# Reading a nanobody interface on a Lactobacillaceae GTP cyclohydrolase

The surface covered by this nanobody included the C-terminal tail of a GTP cyclohydrolase from Lactobacillaceae, a neighboring patch of leucine and tyrosine side chains on strands, and some polar and acidic loops. All structures, and every reported gain, loss or lack of change, were estimated by computation rather than measured.

Target sequence: MFESNHARYASYGTVAALPGEMIDAVWQIIDDDLQGLFPLANLLTFKLHNNQGQTTFEYVQTDDDQEVTLRAGFDTQFGYTPELPATVLAYDDGDSQIILLPSETAEH

Starting nanobody: QVQLVESGGGLVQAGGSLRLSCAASGSIINPLQEGWYRQAPGKQRELVAAIFMGGRIKYADSVKGRFTLSRDNAKNTVYLQMNSLKPEDTAVYYCNVILAREYWGQGTQVTVSS

This is the structural model for those sequences.
């Protein structure tokens, strides 16, 4: 999952909510820091945290019971603002890959 | 909060047909993926058929032309029509829905006798 030779997109909501460099950083974390450590699921969850005015991306992995099995933090030099989304998702359908917001695929 | 209820599995002779149903409890908005996986004993779980966001449908090569995936929006239910069944189709079939997180059904056994 998440082979970098497939087409990559960002949802409308993501483009409106994240600067392009942060979108690029999510892909870079996937390619450089997560790939090859373990099999990646087709849905990846990243939480954005305020780390002393800069943004940290936290990769969160859960099991089928929604229990957290792994957390990995990736510090950046990008400024944090309260308008940033709390969570972004990366999804791979086997042909195309997209970064999107949880509100764009929701349960009642 | 989404729960998936599968039905329609069972024992059938080769060449026969079954229709699997997966009813989702609760509201679903713009699912990323809805479909069916299967797992035979000693094998890894494999995709059988999926509807992706935007409406594209994908089938495993081994089932193309024999299986049809469809959705009834009014019932919030996904169906897998399985025709021309073969012994190789014997597996536990799992309903799968992907939203902001992934949901799985409990699995339903399909057994195709020769």
């Amino acid at each position: 999952m998440f082979e970098s030779n497939h087409a990559r997109y960002a949802s409308y909501g993501t483009v409106a909510a994240l600067p392009g460099e942060m979108i690029d950083a999510v892909w870079q974390i996937i390619d450089d820091d997560l790939q090859g450590l373990f099999p990646l699921a087709n849905l990846l969850t990243f939480k954005l945290h305020n780390n002393q005015g800069q943004t940290t991306f936290e990769y969160v992995q859960t099991d089928d019971d929604q229990e957290v099995t792994l957390r990995a933090g990736f510090d950046t030099q990008f400024g944090y603002t309260p308008e940033l989304p709390a969570t972004v998702l990366a999804y791979d359908d086997g042909d195309s890959q997209i970064i999107l917001l949880p509100s764009e695929t929701a349960e009642h | 909060q989404v729960q998936l209820v599968e039905s329609g599995g069972g024992l059938v002779q080769a060449g026969g047909s079954l229709r699997l149903s997966c009813a989702a409890s609760g509201s679903i908005i713009n699912p990323l993926q809805e479909g069916w996986y299967r797992q035979a004993p000693g094998k890894q779980r494999e995709l059988v058929a999926a509807i992706f966001m935007g409406g594209r449908i994908k089938y495993a090569d081994s089932v193309k032309g024999r299986f049809t995936l469809s959705r009834d929006n009014a019932k919030n239910t996904v169906y897998l029509q399985m025709n021309s069944l073969k012994p190789e189709d014997t597996a536990v079939y799992y309903c799968n829905v992907i939203l902001a997180r992934e949901y799985w059904g409990q699995g339903t056994q399909v057994t195709v006798s020769s």

Numbering is sequential along each chain, not by an antibody scheme. Mutations are always in the binder, and each variant was built on and compared with the reference, the best design up to that point.

## 1. S27N and I29Y

In CDR1, Ser27 lay against target His108 and shared a backbone hydrogen bond with it, while Ile29 paired backbones with target Ala106. The double mutant was predicted to bind better and became the reference.

Both backbone bonds survived. Tyr29 also rested on target Glu104, and binder Gln1 gained a backbone hydrogen bond to target Glu107. The ring may have helped by covering more of the tail, but neither mutation was tested alone.

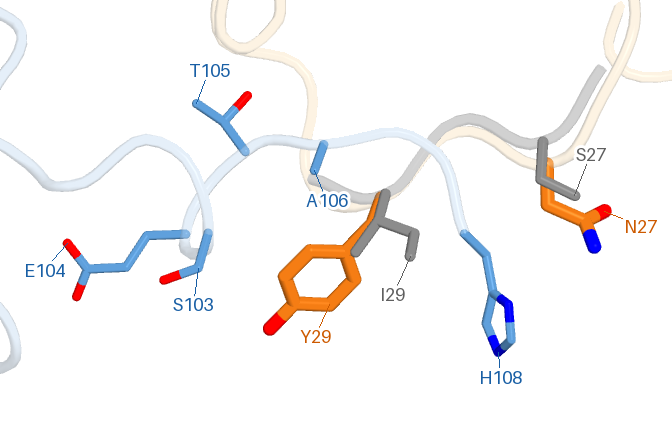
S27N and I29Y near target Glu104, Ala106 and His108, with old side chains in gray, new ones in orange and target residues in blue. Here and below, any dashes link polar atoms that lie close in one sampled model; the description keeps to bonds found in a majority of the models.

## 2. F52W

Phe52 in CDR2 lay against target Asp93. With tryptophan there, the design ranked far worse and had no reliable pose. The larger indole may not have fitted beside this loop.

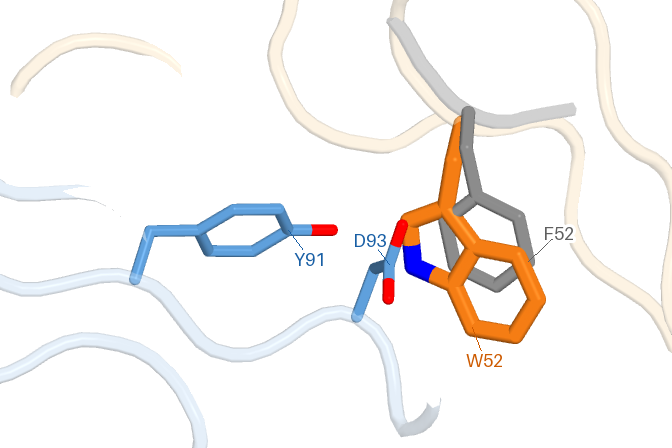
F52W with target Tyr91 and Asp93.

## 3. L99D

Leu99 in CDR3 contacted target Thr105 and Ala106. Aspartate came out far behind in the prediction, and the complex could not be placed with confidence. Trading a nonpolar contact for a negative charge beside an already acidic tail was plausibly costly.

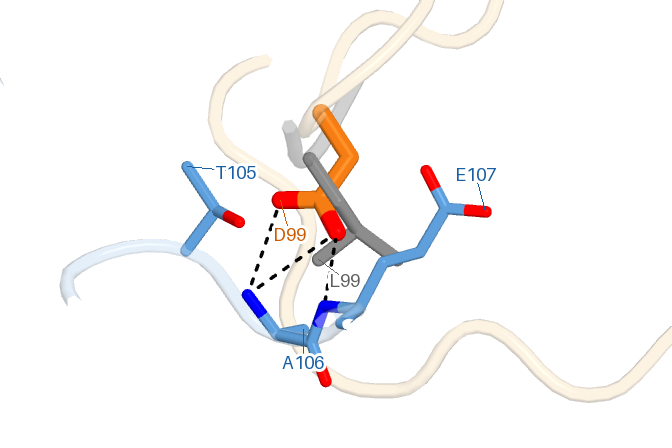
L99D beside target Thr105, Ala106 and Glu107.

## 4. A100P

Ala100 in CDR3 touched target Pro102 and paired backbones with target Thr105. Proline was predicted to destabilize the complex severely, leaving no dependable model. It lacks an amide hydrogen and restricts the backbone, either of which could have upset that pairing.

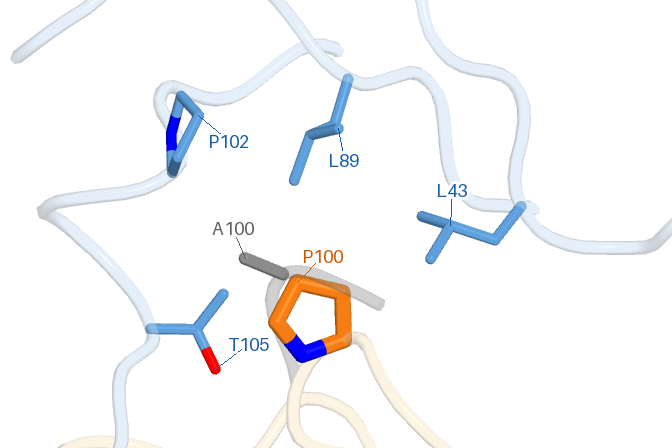
A100P among target Leu43, Leu89, Pro102 and Thr105.

## 5. Y29L and L99G

Tyr29 rested on target Glu104 and bonded to the target Ala106 backbone, while Leu99 touched target Thr105 and Ala106. The pair ranked far lower, with an uncertain pose. Glycine removes a side chain and loosens a loop, but its effect could not be separated from the loss of the tyrosine ring.

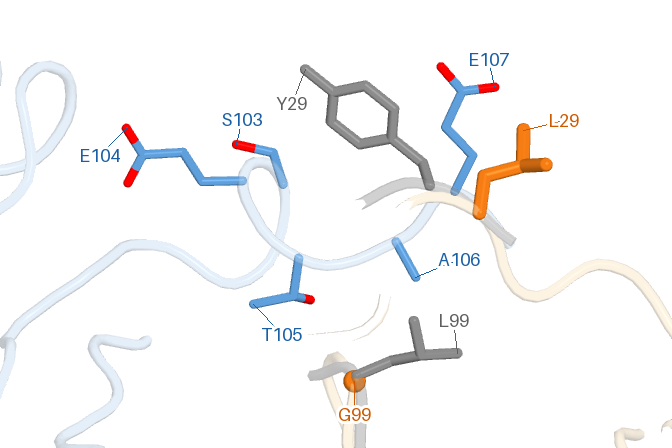
Y29L and L99G along target Ser103 through Glu107.

## 6. R101K

Arg101 in CDR3 lay against target Gln66 and hydrogen-bonded to it. Lysine ranked about the same, so the reference kept arginine. Lys101 retained the contact without the hydrogen bond, suggesting that this bond contributed little.

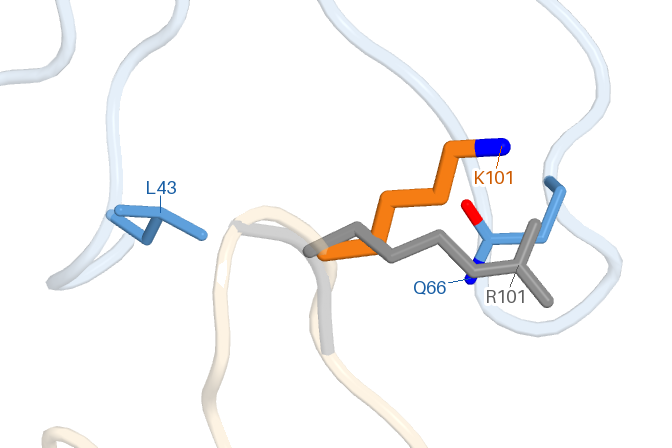
R101K near target Leu43 and Gln66.

## 7. E102Q

Glu102 in CDR3 only grazed target Asn42 and Leu43. The glutamine variant came out ahead in the prediction and took over as the reference.

Gln102 hydrogen-bonded to target Asn42 and made a backbone hydrogen bond to target Gln66. An amide has nearly the shape of a carboxylate but can donate as well as accept hydrogen bonds. Shedding a negative charge near an acidic target may also have helped.

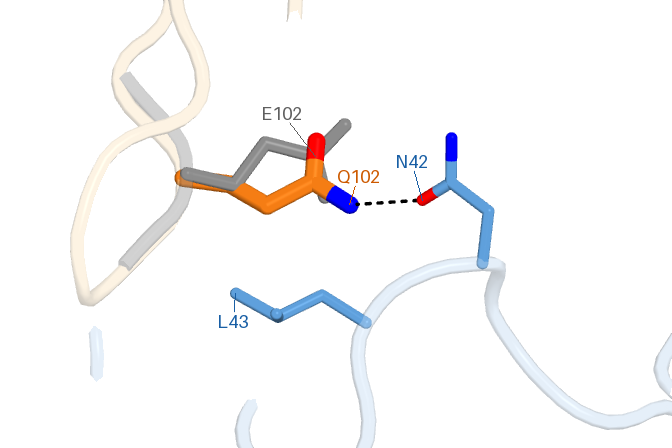
E102Q next to target Asn42 and Leu43.

## 8. L32F and I98S

Leu32 in CDR1 nestled against target Tyr91, Leu100 and Thr105, with a backbone hydrogen bond to that tyrosine. Ile98 in CDR3 touched target Leu43. Together the mutations were predicted to bind far worse, and no trustworthy pose emerged. Crowding by phenylalanine, lost nonpolar contact with serine, or both could have been responsible.

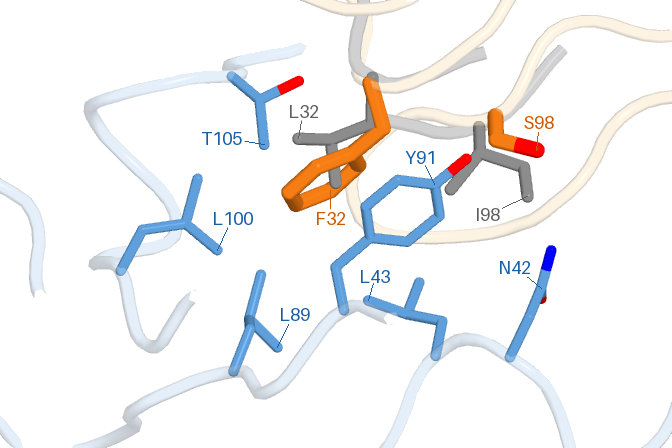
L32F and I98S with target Leu43, Tyr91, Leu100 and Thr105.

## 9. I28S

Ile28 in CDR1 made only glancing contact with target Ala106 and Glu107. Serine ranked far worse.

Ser28 settled against target His108, and binder Ala100 gained a backbone hydrogen bond to target Thr105. However, binder Asn27 lost its backbone bond to His108, and binder Val2 and Tyr29 lost contact with target Glu107 and Glu104, respectively. Isoleucine may have held CDR1 in shape, which would let it matter while hardly touching the target.

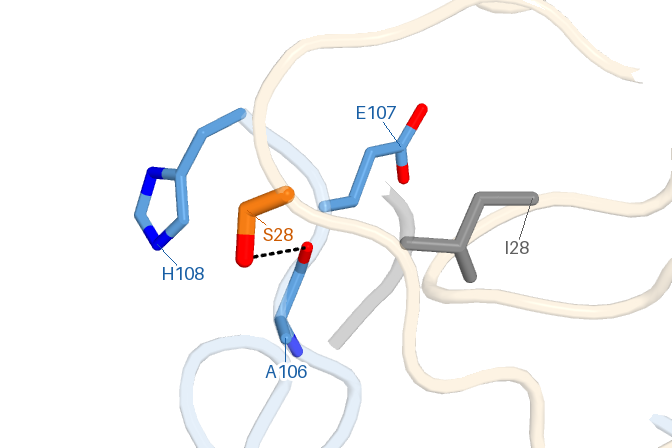
I28S alongside target Ala106, Glu107 and His108.

## 10. L32Y

This variant changed only Leu32, the residue seated against target Tyr91, Leu100 and Thr105. It ranked far lower and yielded no credible pose. As with the earlier phenylalanine, an aromatic ring may have been too bulky for the site.

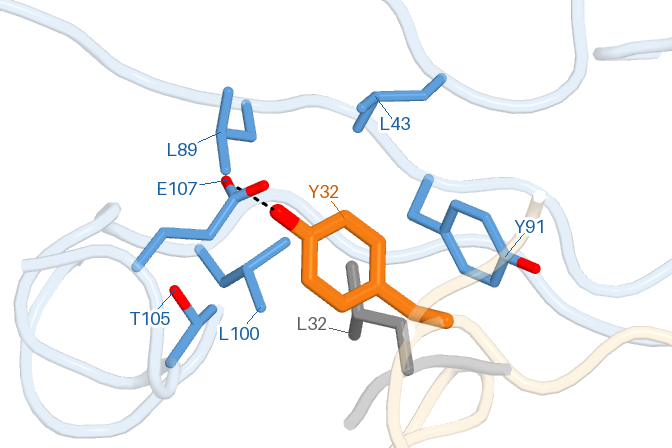
L32Y surrounded by target Leu43, Tyr91, Leu100 and Thr105.

## 11. L99F

In the current reference, Leu99 lay along target Thr105, Ala106 and Glu107. Phenylalanine was predicted to bind much worse.

Phe99 kept the contacts with Ala106 and Glu107, and binder Lys58 gained a salt bridge to target Asp95. Meanwhile, binder Asn27 and Tyr29 lost their backbone bonds to the tail, and Tyr29 left target Glu104. The ring probably shifted the tail away from CDR1, so being hydrophobic was apparently not enough here.

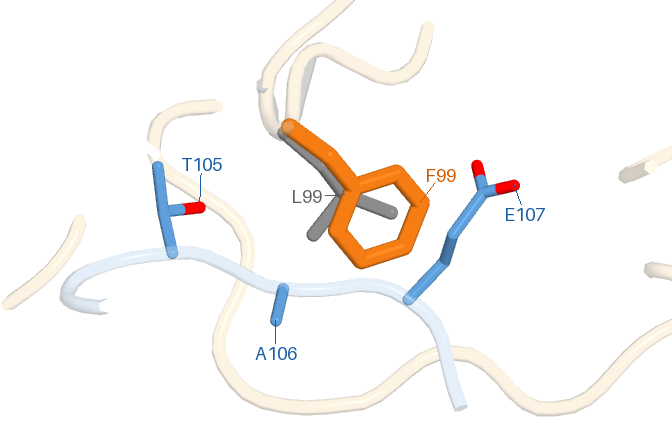
L99F with target Thr105, Ala106 and Glu107.

## 12. Q33I

Gln33 in CDR1 hydrogen-bonded to target Asn42 and Tyr91. The prediction put isoleucine far behind, without a convincing pose. Its side chain cannot form hydrogen bonds, which likely left those polar groups without their partner.

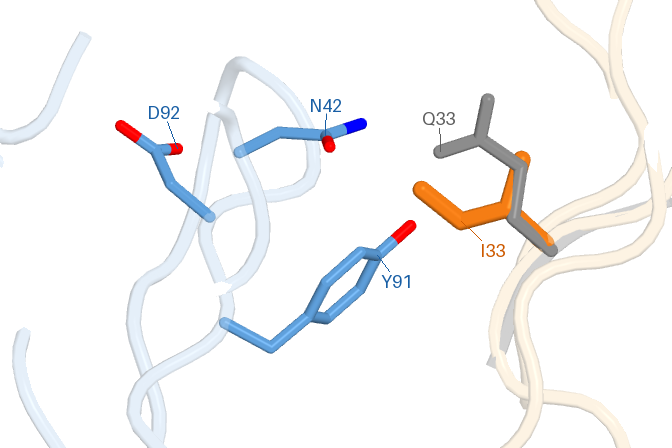
Q33I laid onto the reference pose, near target Asn42, Tyr91 and Asp92.

## 13. Y29P

Tyr29 offered its ring to target Glu104 and its backbone to target Ala106. Proline ranked lower.

Pro29 touched Ala106 but made no backbone bond, consistent with its missing amide hydrogen. Binder Val2, Asn27 and Asn30 also lost interactions with the tail. Binder Ala100 picked up backbone hydrogen bonds to target Thr105 and Glu107, which may have softened the loss.

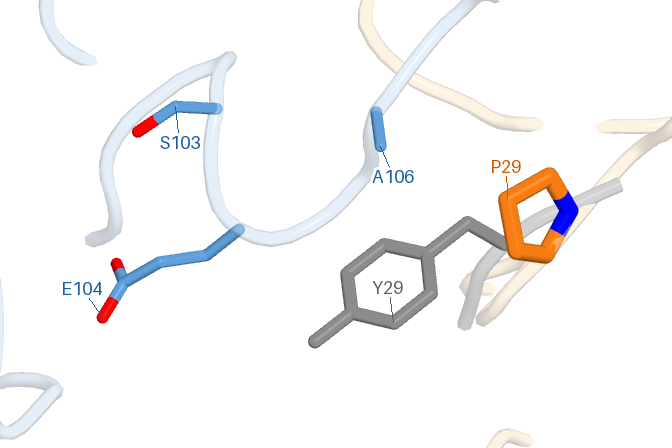
Y29P beside target Ser103, Glu104 and Ala106.

## 14. L32T

Threonine replaced Leu32 at its contact with target Tyr91, Leu100 and Thr105. This was predicted to destabilize the complex greatly, and the pose was unresolved. With both larger and smaller residues faring badly, the site seemed to need leucine's particular size and nonpolar shape.

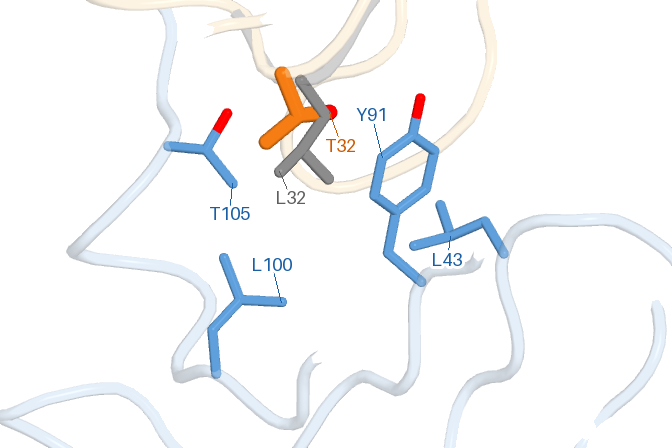
L32T overlaid on the reference pose, with target Leu43, Tyr91, Leu100 and Thr105.

## 15. N27I and L99M

Asn27 lay against target His108 and paired with its backbone, while Leu99 covered target Thr105 through Glu107. The combination ranked far worse.

Ile27 merely brushed target Glu107, and Met99 only skimmed target Leu43, Leu89 and Thr105. Binder Tyr29 moved from target Glu104 to Ala106, and binder Asn30 and Gln102 lost their hydrogen bonds to target Glu104 and Asn42, respectively. The grip on the tail apparently loosened, though neither mutation could be singled out.

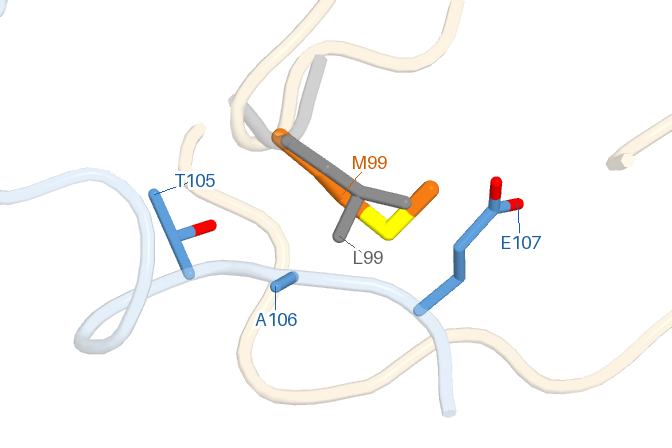
L99M near target Thr105, Ala106 and Glu107.

## 16. I98V

Ile98 sat against target Leu43. Valine was predicted to bind better and became the reference.

Val98 touched both Leu43 and target Tyr91. Losing a methylene while staying branched and nonpolar may have eased the fit. Isoleucine had also reached Tyr91 in the starting design, so the contacts alone did not fully explain the gain.

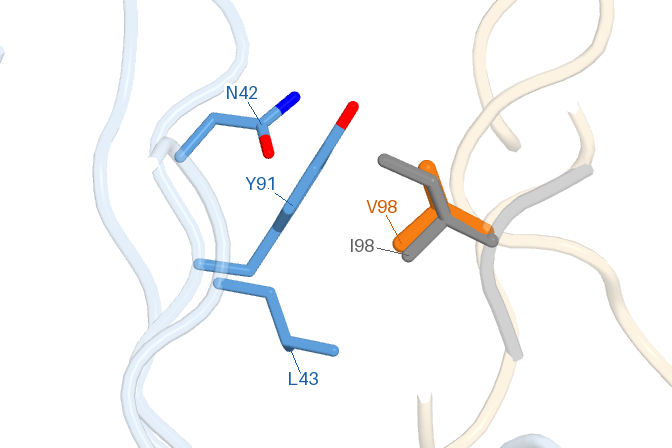
I98V with target Asn42, Leu43 and Tyr91.

## The resulting design

The best design carried S27N, I29Y, I98V and E102Q. It ranked far better than the start, with a confidently predicted interface.

Final nanobody: QVQLVESGGGLVQAGGSLRLSCAASGNIYNPLQEGWYRQAPGKQRELVAAIFMGGRIKYADSVKGRFTLSRDNAKNTVYLQMNSLKPEDTAVYYCNVVLARQYWGQGTQVTVSS

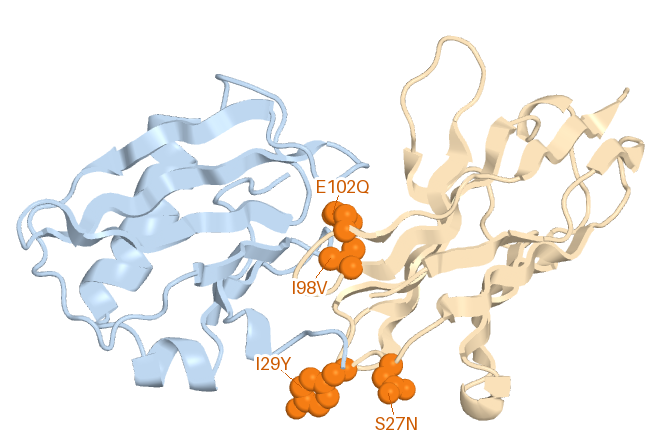
The final complex, with the target in pale blue, the binder in pale orange and side chains that differ from the start as orange spheres.

## What this target wants from a binder

The predictions favored holding the target's tail through backbone hydrogen bonds from binder positions 27, 29, 30 and 100. Asn27 and Tyr29 were favored as a pair, with Ile28 apparently supporting the loop and Leu99 fitting along the tail.

On the patch formed by target Leu43, Tyr91 and Leu100, they favored aliphatic side chains of the proper size, namely binder Leu32 and Val98. Target Asn42 was best served by the amides of binder Gln33 and Gln102. Binder Phe52 was preferred to tryptophan beside target Asp93, and position 101 accepted arginine or lysine. The salt bridges from binder Arg56 to target Asp93 and Asp95, and from binder Arg45 to target Asp64, appeared in the final model but went untested.

The predictions argued against proline at binder positions 29 and 100, aromatic rings at 32 and 99, acids at 99 and 102, small polar residues at 28 and 32, and a nonpolar replacement for Gln33.